# Shaping a nanobody interface against ClpS

The starting design is a 112-residue nanobody set against a mostly helical surface of ClpS, the ATP-dependent Clp protease adaptor protein, here from an unclassified Synechocystis. Every structure and every effect on binding described here is computed, not measured.

Target sequence: MATEVLNKPSNSTIRKHAPRYRVLLHNDDFNSMEHVVQTLIQTVAGMTQPQAVDIMMEAHVNGMSLVITCELEHAEFYCETLRSHGLSSTIEPDE

Starting nanobody: EVQLVESGGGLVQAGGSLRLSCVASGITFRRAVAAWYRQPPGNERDWVATIFDDDSIMADSVKGRFTVSRDNAKNTLYLQMNSLEPEDTATYYCWDFDYQIWGQGTLVTVSS

Modelled complex:
Amino acid sequence: MATEVLNKPSNSTIRKHAPRYRVLLHNDDFNSMEHVVQTLIQTVAGMTQPQAVDIMMEAHVNGMSLVITCELEHAEFYCETLRSHGLSSTIEPDE
Amino acid sequence: EVQLVESGGGLVQAGGSLRLSCVASGITFRRAVAAWYRQPPGNERDWVATIFDDDSIMADSVKGRFTVSRDNAKNTLYLQMNSLEPEDTATYYCWDFDYQIWGQGTLVTVSS
């Protein structure tokens, strides 16, 4: 039989009040690592240098990386801000 | 088999310099992301530097004193450490992000 996890949706899923969105960073070959890292730190509150480096390296190796999961309006703000600094970013529903 | 082997560590006086090497076997350090980390005695591993292609980024605590480079012909990653301080005492590890493997580490001890 399926586990408790399979039969017990998360509280956010059950409530369905505000769907969450993933903010993604995509790989690019045009921005320096310093620029990518500093932009992440400046954009996302509480982002540390090692965290930003990890996000950048993941995007390089796997083509994309998760920056943060949040509500739509915040996700749109983060995505627009990252793009305004020349980075490649998208958002998608957290399903 | 895939291995990373660090070398070049040792005892050095504050203000001195060392160059660490990380030689890869069983893999190629091509344009993949590679990094240096260090673990001070009794502490967690800290990120030191990352290199990709000809670009690099250094932790703020070592910026201006350490540089990272790669020699693809020798399949070797380097960490040049200048103006060493006692706080730089640690075991230094090489990391390859593509294969997600560590080397065995090389101990650097900086005496005052």

Numbering runs sequentially along each chain and follows no antibody scheme. Binder V33 in CDR1, T50 in CDR2 and F97 in CDR3 gather around target M57, while CDR2 residues F52, D55 and I57 surround target M33. From the binder's framework, W47 lies against target Q49 and V53, and K63 forms a salt bridge with target E34. The backbone of binder M58 and D60 hydrogen-bonds to target Q49.

Each step makes substitutions in the baseline, the best nanobody so far.

## Step 1: T50M + S56L

Binder T50 rests against target M57, and its neighbour S56 grazes target M33. The variant comes out far behind in the prediction and is dropped. It has no reliable placement on ClpS, so crowding by the longer methionine is only a guess.

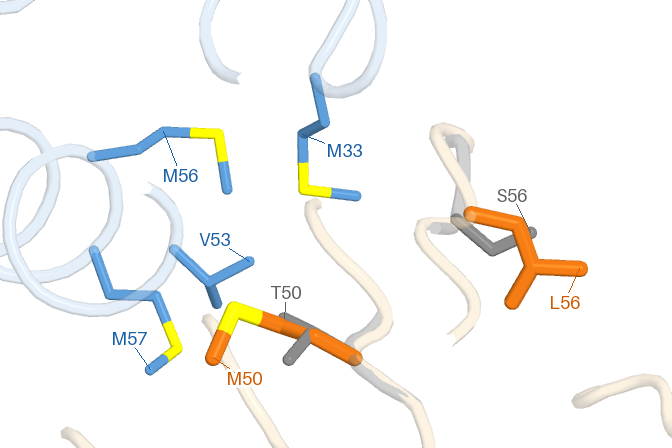
T50M + S56L laid onto the baseline pose, with old side chains gray, new ones orange and target M33, V53, M56 and M57 blue. Here and below, any dashes link polar atoms that lie close in one sampled model; only those that persist from model to model count as bonds in the text.

## Step 2: T50A + I51M

Binder T50, against target M57, is shortened, while I51, at the fringe of target M33, becomes methionine. The prediction hardly moves, and the baseline stays. The alanine only brushes target M33, V53 and M57, and the methionine stays peripheral. Threonine seems dispensable, perhaps because neighbours compensate: binder F52 now reaches target M57.

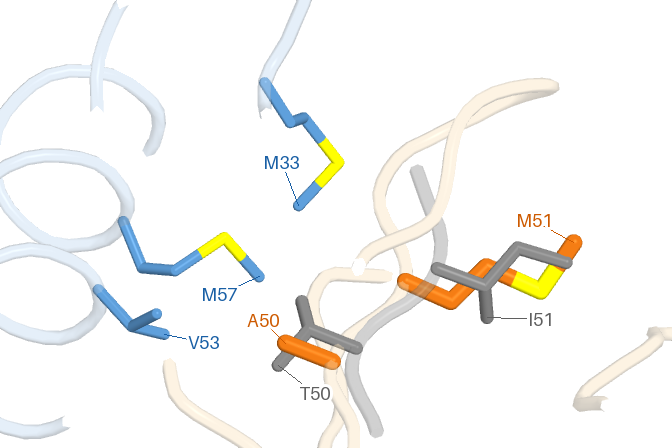
T50A + I51M beside target M33, V53 and M57.

## Step 3: F52W + F97Y

Binder F52 lies against target M33 and H60, and binder F97 against target M57 and V61. The modelled interface improves greatly, and this variant becomes the baseline.

The tryptophan keeps the same partners, while the tyrosine keeps only target M57. Binder W47 gains contact with target P50, and binder T50 with target M33. A broader ring or an added hydroxyl may seat the nanobody better, but this pair cannot show which matters.

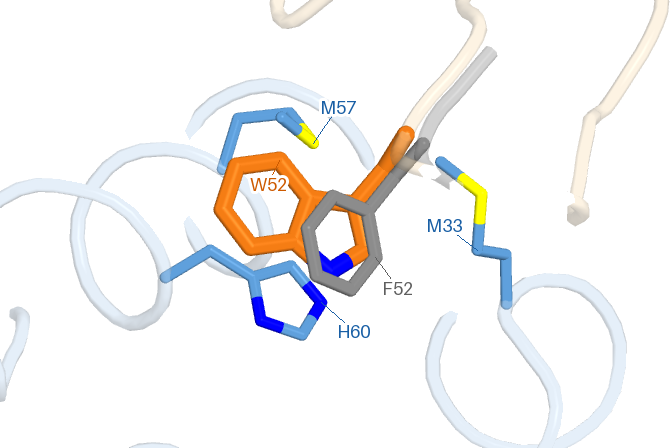
F52W among target M33, M57 and H60.

## Step 4: T50K + I57V

Binder T50 now touches target M33 and M57, and binder I57 spans target M33, E34 and V37. The modelled interface deteriorates sharply, so neither substitution is kept.

The lysine forms a salt bridge with target D54, but the nanobody shifts. The valine ends up on target Q49 and P50, and binder W47 leaves target Q49 and V53. The new charge pair apparently cannot repay the disrupted packing.

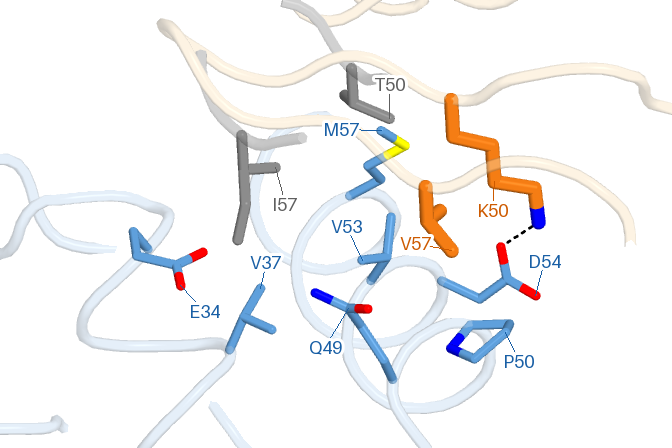
T50K + I57V with target E34, V37, Q49, P50, V53, D54 and M57.

## Step 5: D55L + A59Y

Binder D55 touches target M33 and hydrogen-bonds to its backbone, while binder A59 skims target Q49. This pair falls far behind in the prediction. The tyrosine reaches target P50, but leucine cannot make the hydrogen bond, and the salt bridge from binder K63 to target E34 disappears. These polar losses plausibly outweigh the added packing.

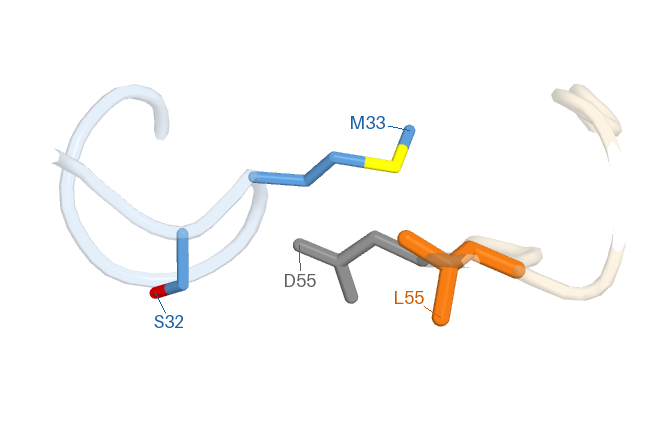
D55L next to target S32 and M33.

## Step 6: T50W + S56F

Aromatic rings replace binder T50, which contacts target M33 and M57, and binder S56, which scarcely reaches target M33. The prediction puts the variant far behind the baseline. No dependable pose emerges, though tryptophan may simply be too large for the space between the target methionines.

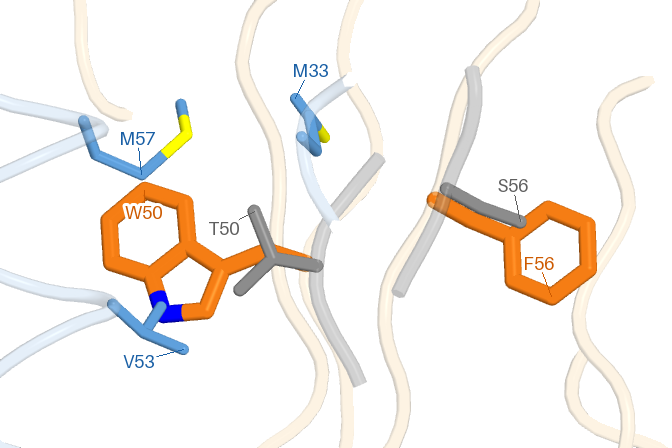
T50W + S56F near target M33, V53 and M57.

## Step 7: T50L + A59V

Binder T50, between target M33 and M57, and binder A59, glancing off target Q49, both become larger aliphatic residues. The modelled interface deteriorates. Leucine contacts target V53 and M57 but leaves M33, and valine still only grazes target Q49. Although contacts appear elsewhere, leucine's shape may fit the site less well.

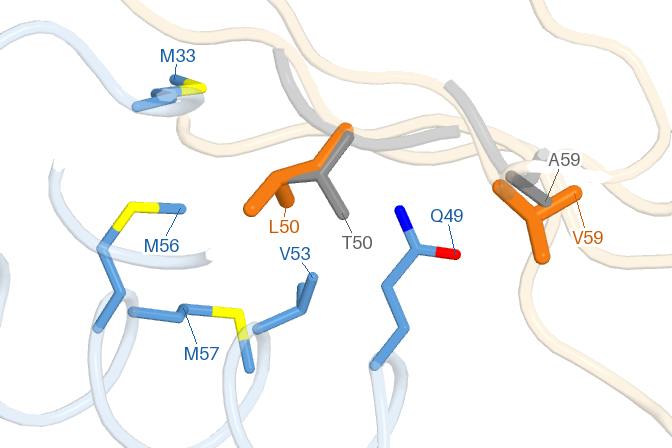
T50L + A59V with target M33, Q49, V53, M56 and M57.

## Step 8: D55L + M58Q

Binder D55 bonds to the backbone of target M33, whereas binder M58 uses its own backbone to bond to target Q49. The variant trails far behind in the prediction and cannot be placed with confidence. Glutamine retains the backbone groups, so suspicion falls more on D55L, which is shared with step 5.

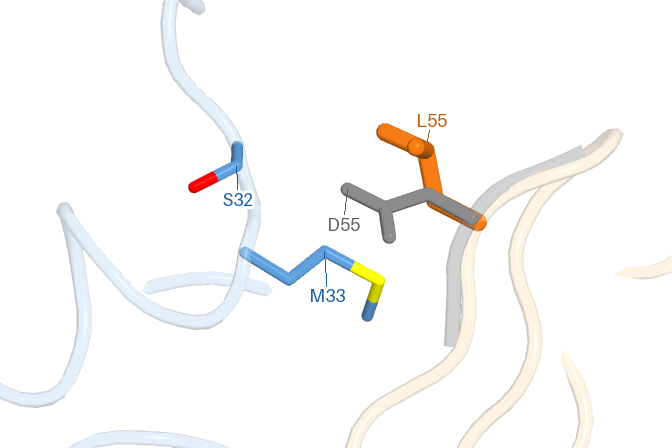
D55L laid onto the baseline pose beside target S32 and M33.

## Step 9: I57T + Y97I

Binder I57 covers target M33, E34 and V37, and binder Y97 leans on target M57. A large deterioration of the modelled interface follows. There is no trustworthy pose to inspect, but both substitutions shrink side chains that cover the target, which could weaken the packing.

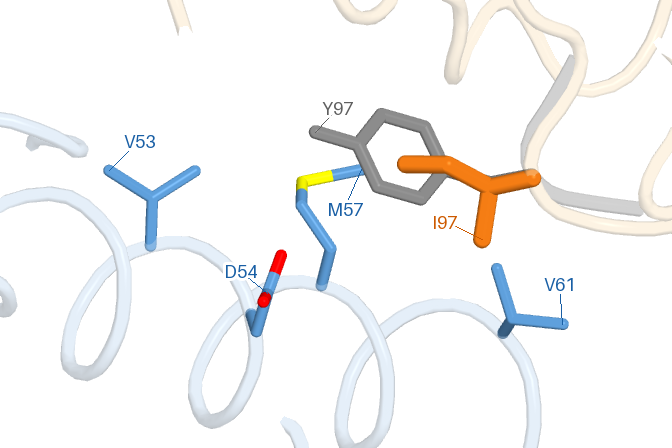
Y97I laid onto the baseline pose near target V53, D54, M57 and V61.

## Step 10: D55Y + D98K

Two binder aspartates change: D55, bonded to the backbone of target M33, and D98, in faint contact with target V61. The design lands far behind in the prediction, with its position on ClpS uncertain. A bulky tyrosine probably cannot reproduce aspartate's close hydrogen bond, although the charge reversal in CDR3 may also contribute.

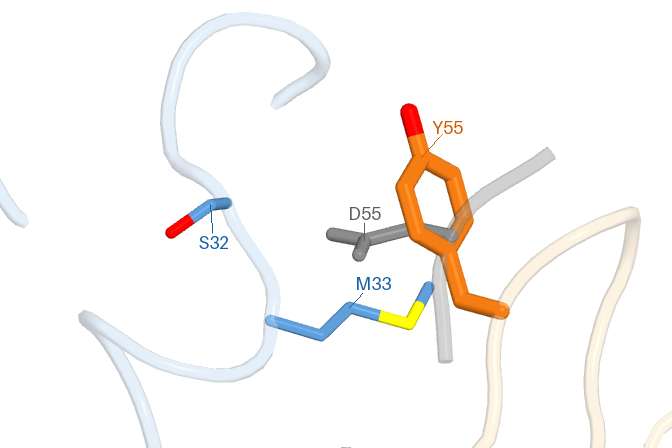
D55Y beside target S32 and M33.

## Step 11: D55E + Y97D

Binder D55, at the backbone of target M33, grows by one carbon, and binder Y97, on target M57, becomes acidic. The modelled interface deteriorates severely.

Glutamate bonds to the backbone of target M33 and E34, but brings its charge near that of E34. The new aspartate still touches target M57, while binder D60 loses a hydrogen bond to target Q49. Both charge repulsion and a carboxylate facing methionine are plausible costs.

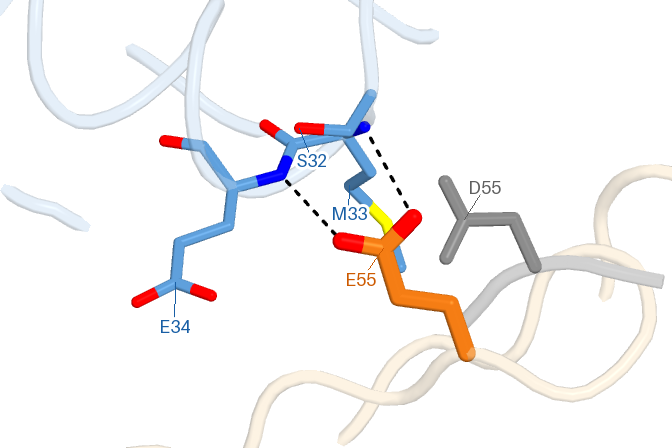
D55E with target S32, M33 and E34.

## Step 12: T50I + A59T

Binder T50 meets target M33 and M57, and binder A59 lies just within reach of target Q49. The variant comes out about level in the prediction and is not adopted.

Isoleucine sits against target V53 and M57. The new threonine hydrogen-bonds to target Q49, but the backbone bonds from binder M58 and D60 are lost, suggesting an even trade. Isoleucine branches close to the backbone, like the threonine it replaces, which may help it fit.

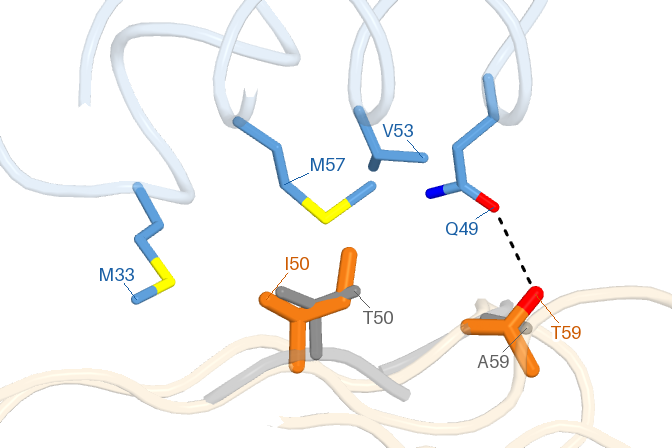
T50I + A59T among target M33, Q49, V53 and M57.

## Step 13: D55P + I57Q

Binder D55 supplies the hydrogen bond to target M33, and binder I57 lies across target M33, E34 and V37. The prediction leaves this pair far behind, without a credible pose. Proline cannot make aspartate's side-chain bond and constrains the loop, while glutamine puts a polar group on a largely nonpolar patch. Either could be responsible.

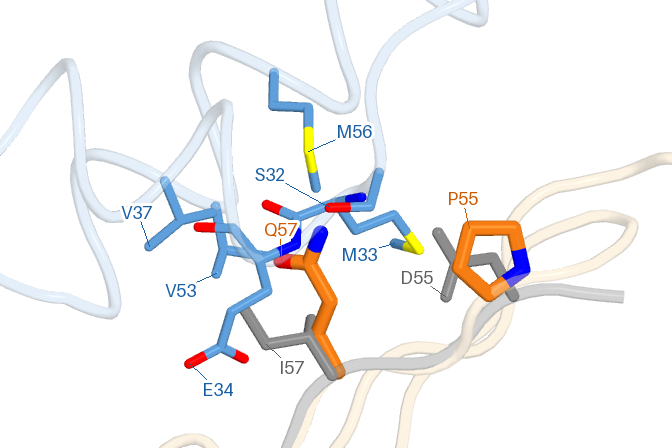
D55P + I57Q laid onto the baseline pose with target S32, M33, E34, V37, V53 and M56.

## Step 14: W52Y + Y97I

Binder W52 contacts target M33 and H60, and binder Y97 contacts target M57. The modelled interface deteriorates greatly. Yet the new tyrosine keeps tryptophan's partners, and isoleucine touches both target M57 and V61. Binder W47 loses target P50, but the contacts do little to explain so large a drop.

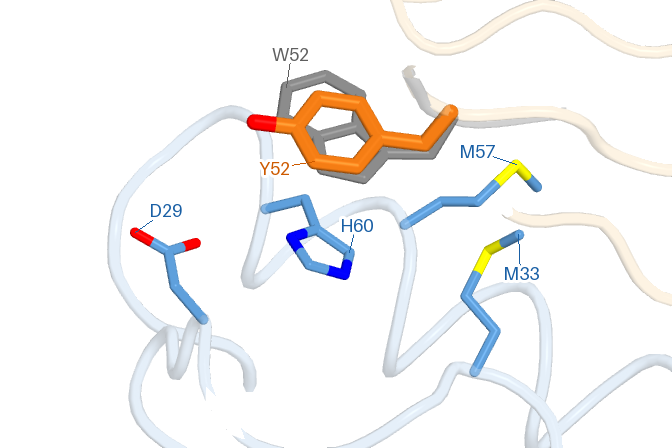
W52Y near target D29, M33, M57 and H60.

## Step 15: W52K + D98N

Binder W52, against target M33 and H60, becomes lysine, and binder D98, at the edge of target V61, becomes its neutral amide. The variant comes out ahead in the prediction and is the new baseline, retaining Y97.

Both positions keep their partners, so the contacts do not explain the gain. Lysine's hydrocarbon stem can stand in for some ring packing. Both substitutions also make the binder less negative, which might suit a site containing target D28 and D29, but neither can be credited alone.

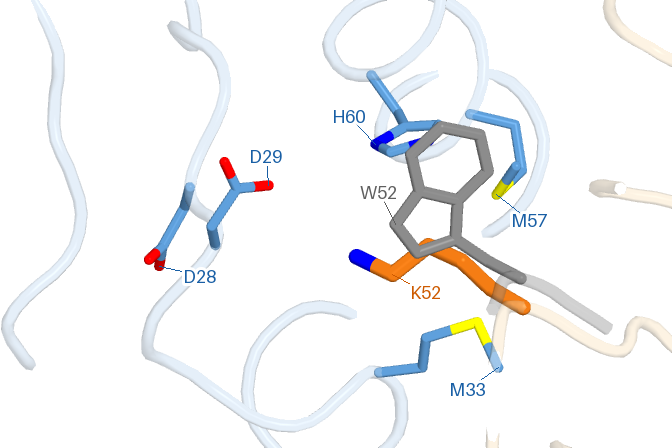
W52K with target D28, D29, M33, M57 and H60.

## Step 16: D55E + Q100K

Binder D55 holds the backbone of target M33, while Q100 in CDR3 has no lasting target contact. The prediction is essentially unchanged, and the baseline stands. Glutamate preserves the hydrogen bond and adds contact with target S32, and lysine forms a salt bridge with target E58. Glutamate appears tolerable, unless the bridge masks a cost.

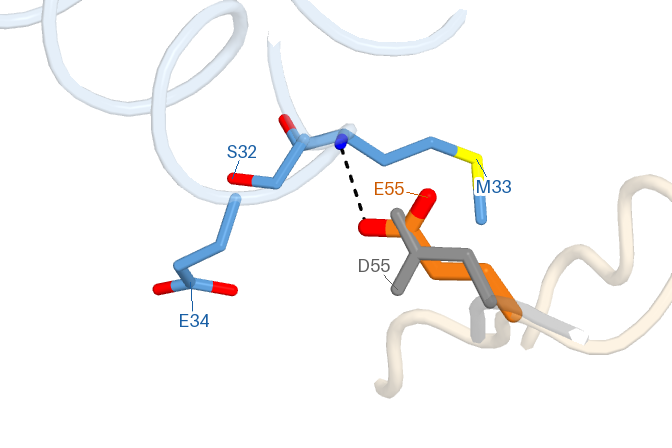
D55E alongside target S32, M33 and E34.

## Step 17: D55Q + Y97V

Binder D55, bonded to target M33, loses its charge, and binder Y97, resting on target M57, loses its ring. The variant finishes far behind in the prediction.

Glutamine keeps the backbone bond, and valine touches target M57 and V61. However, binder K52 leaves target H60, and binder I57 leaves target M33 and E34, suggesting that CDR2 sits less snugly.

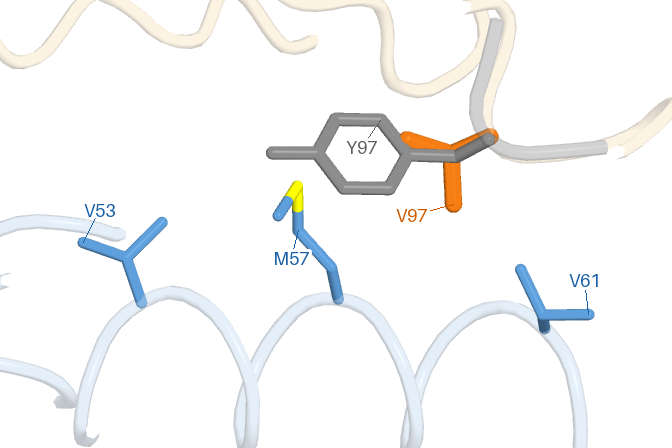
Y97V beside target V53, M57 and V61.

## Step 18: D55E + Y97F

Binder D55, at target M33, is lengthened again, and binder Y97, on target M57, gives up only its hydroxyl. The modelled interface deteriorates steeply.

Glutamate bonds to the backbone of target M33 and E34, and phenylalanine contacts target M57 and V61. Since D55E is tolerated in step 16, the missing hydroxyl is the likelier cause, although no hydrogen bond from it to the target is seen.

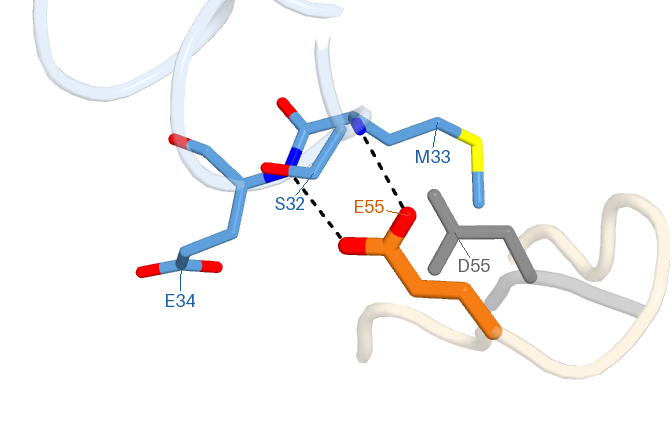
D55E near target S32, M33 and E34.

## Step 19: D55S + I57L

Binder D55 bonds to the backbone of target M33, and binder I57 rests on target M33, E34 and V37. This variant comes out behind in the prediction and is set aside. Leucine keeps the same partners, but serine loses the hydrogen bond, perhaps for lack of reach. The lost bond from binder M58 to target Q49 may add to the cost.

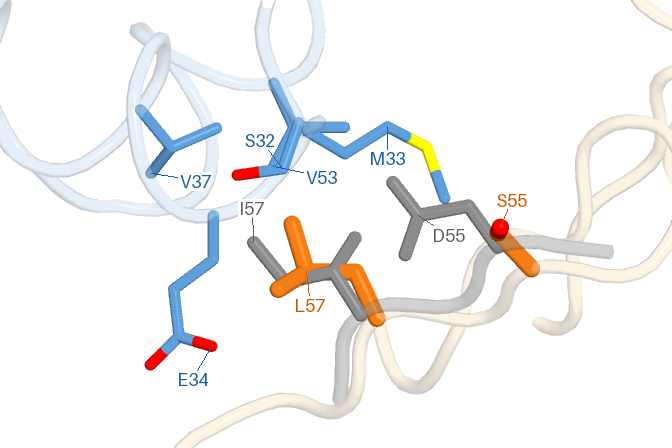
D55S + I57L with target S32, M33, E34, V37 and V53.

## The resulting design and what ClpS favors

The best design is the one from step 15. It differs from the start by F52K + F97Y + D98N and comes out far ahead of it in the prediction, with a confidently modelled interface.

Final nanobody: EVQLVESGGGLVQAGGSLRLSCVASGITFRRAVAAWYRQPPGNERDWVATIKDDDSIMADSVKGRFTVSRDNAKNTLYLQMNSLEPEDTATYYCWDYNYQIWGQGTLVTVSS

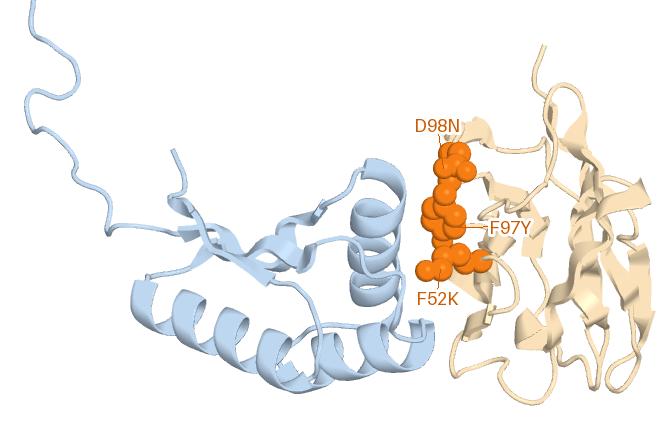
The final complex, with ClpS pale blue, the nanobody pale orange and the side chains that differ from the start as orange spheres.

The predictions favor a binder that covers target M33 and M57 and secures the surroundings with polar contacts. Because the substitutions come in pairs, preferences at single positions remain inferences.

Around target M33, binder position 55 does best with an acidic side chain that can accept a backbone hydrogen bond: aspartate, or possibly glutamate. Binder position 57 favors isoleucine. Position 52 needs enough reach to contact target M33 and H60, but need not be aromatic, since lysine serves well alongside binder N98.

At target M57, the predictions favor tyrosine at binder position 97, and every variant replacing it falls far behind. Binder position 50 accommodates the small or beta-branched alanine, threonine and isoleucine. Support comes from binder V33 and W47 through nonpolar packing, from binder M58 and D60 through hydrogen bonds to target Q49, and from binder K63 through its salt bridge with target E34.

On this evidence, the things to avoid in the binder are long or bulky side chains at 50, nonpolar ones at 55, polar ones at 57 and the loss of tyrosine at 97. An extra contact or salt bridge does not by itself promise better predicted binding, particularly when existing packing is disturbed.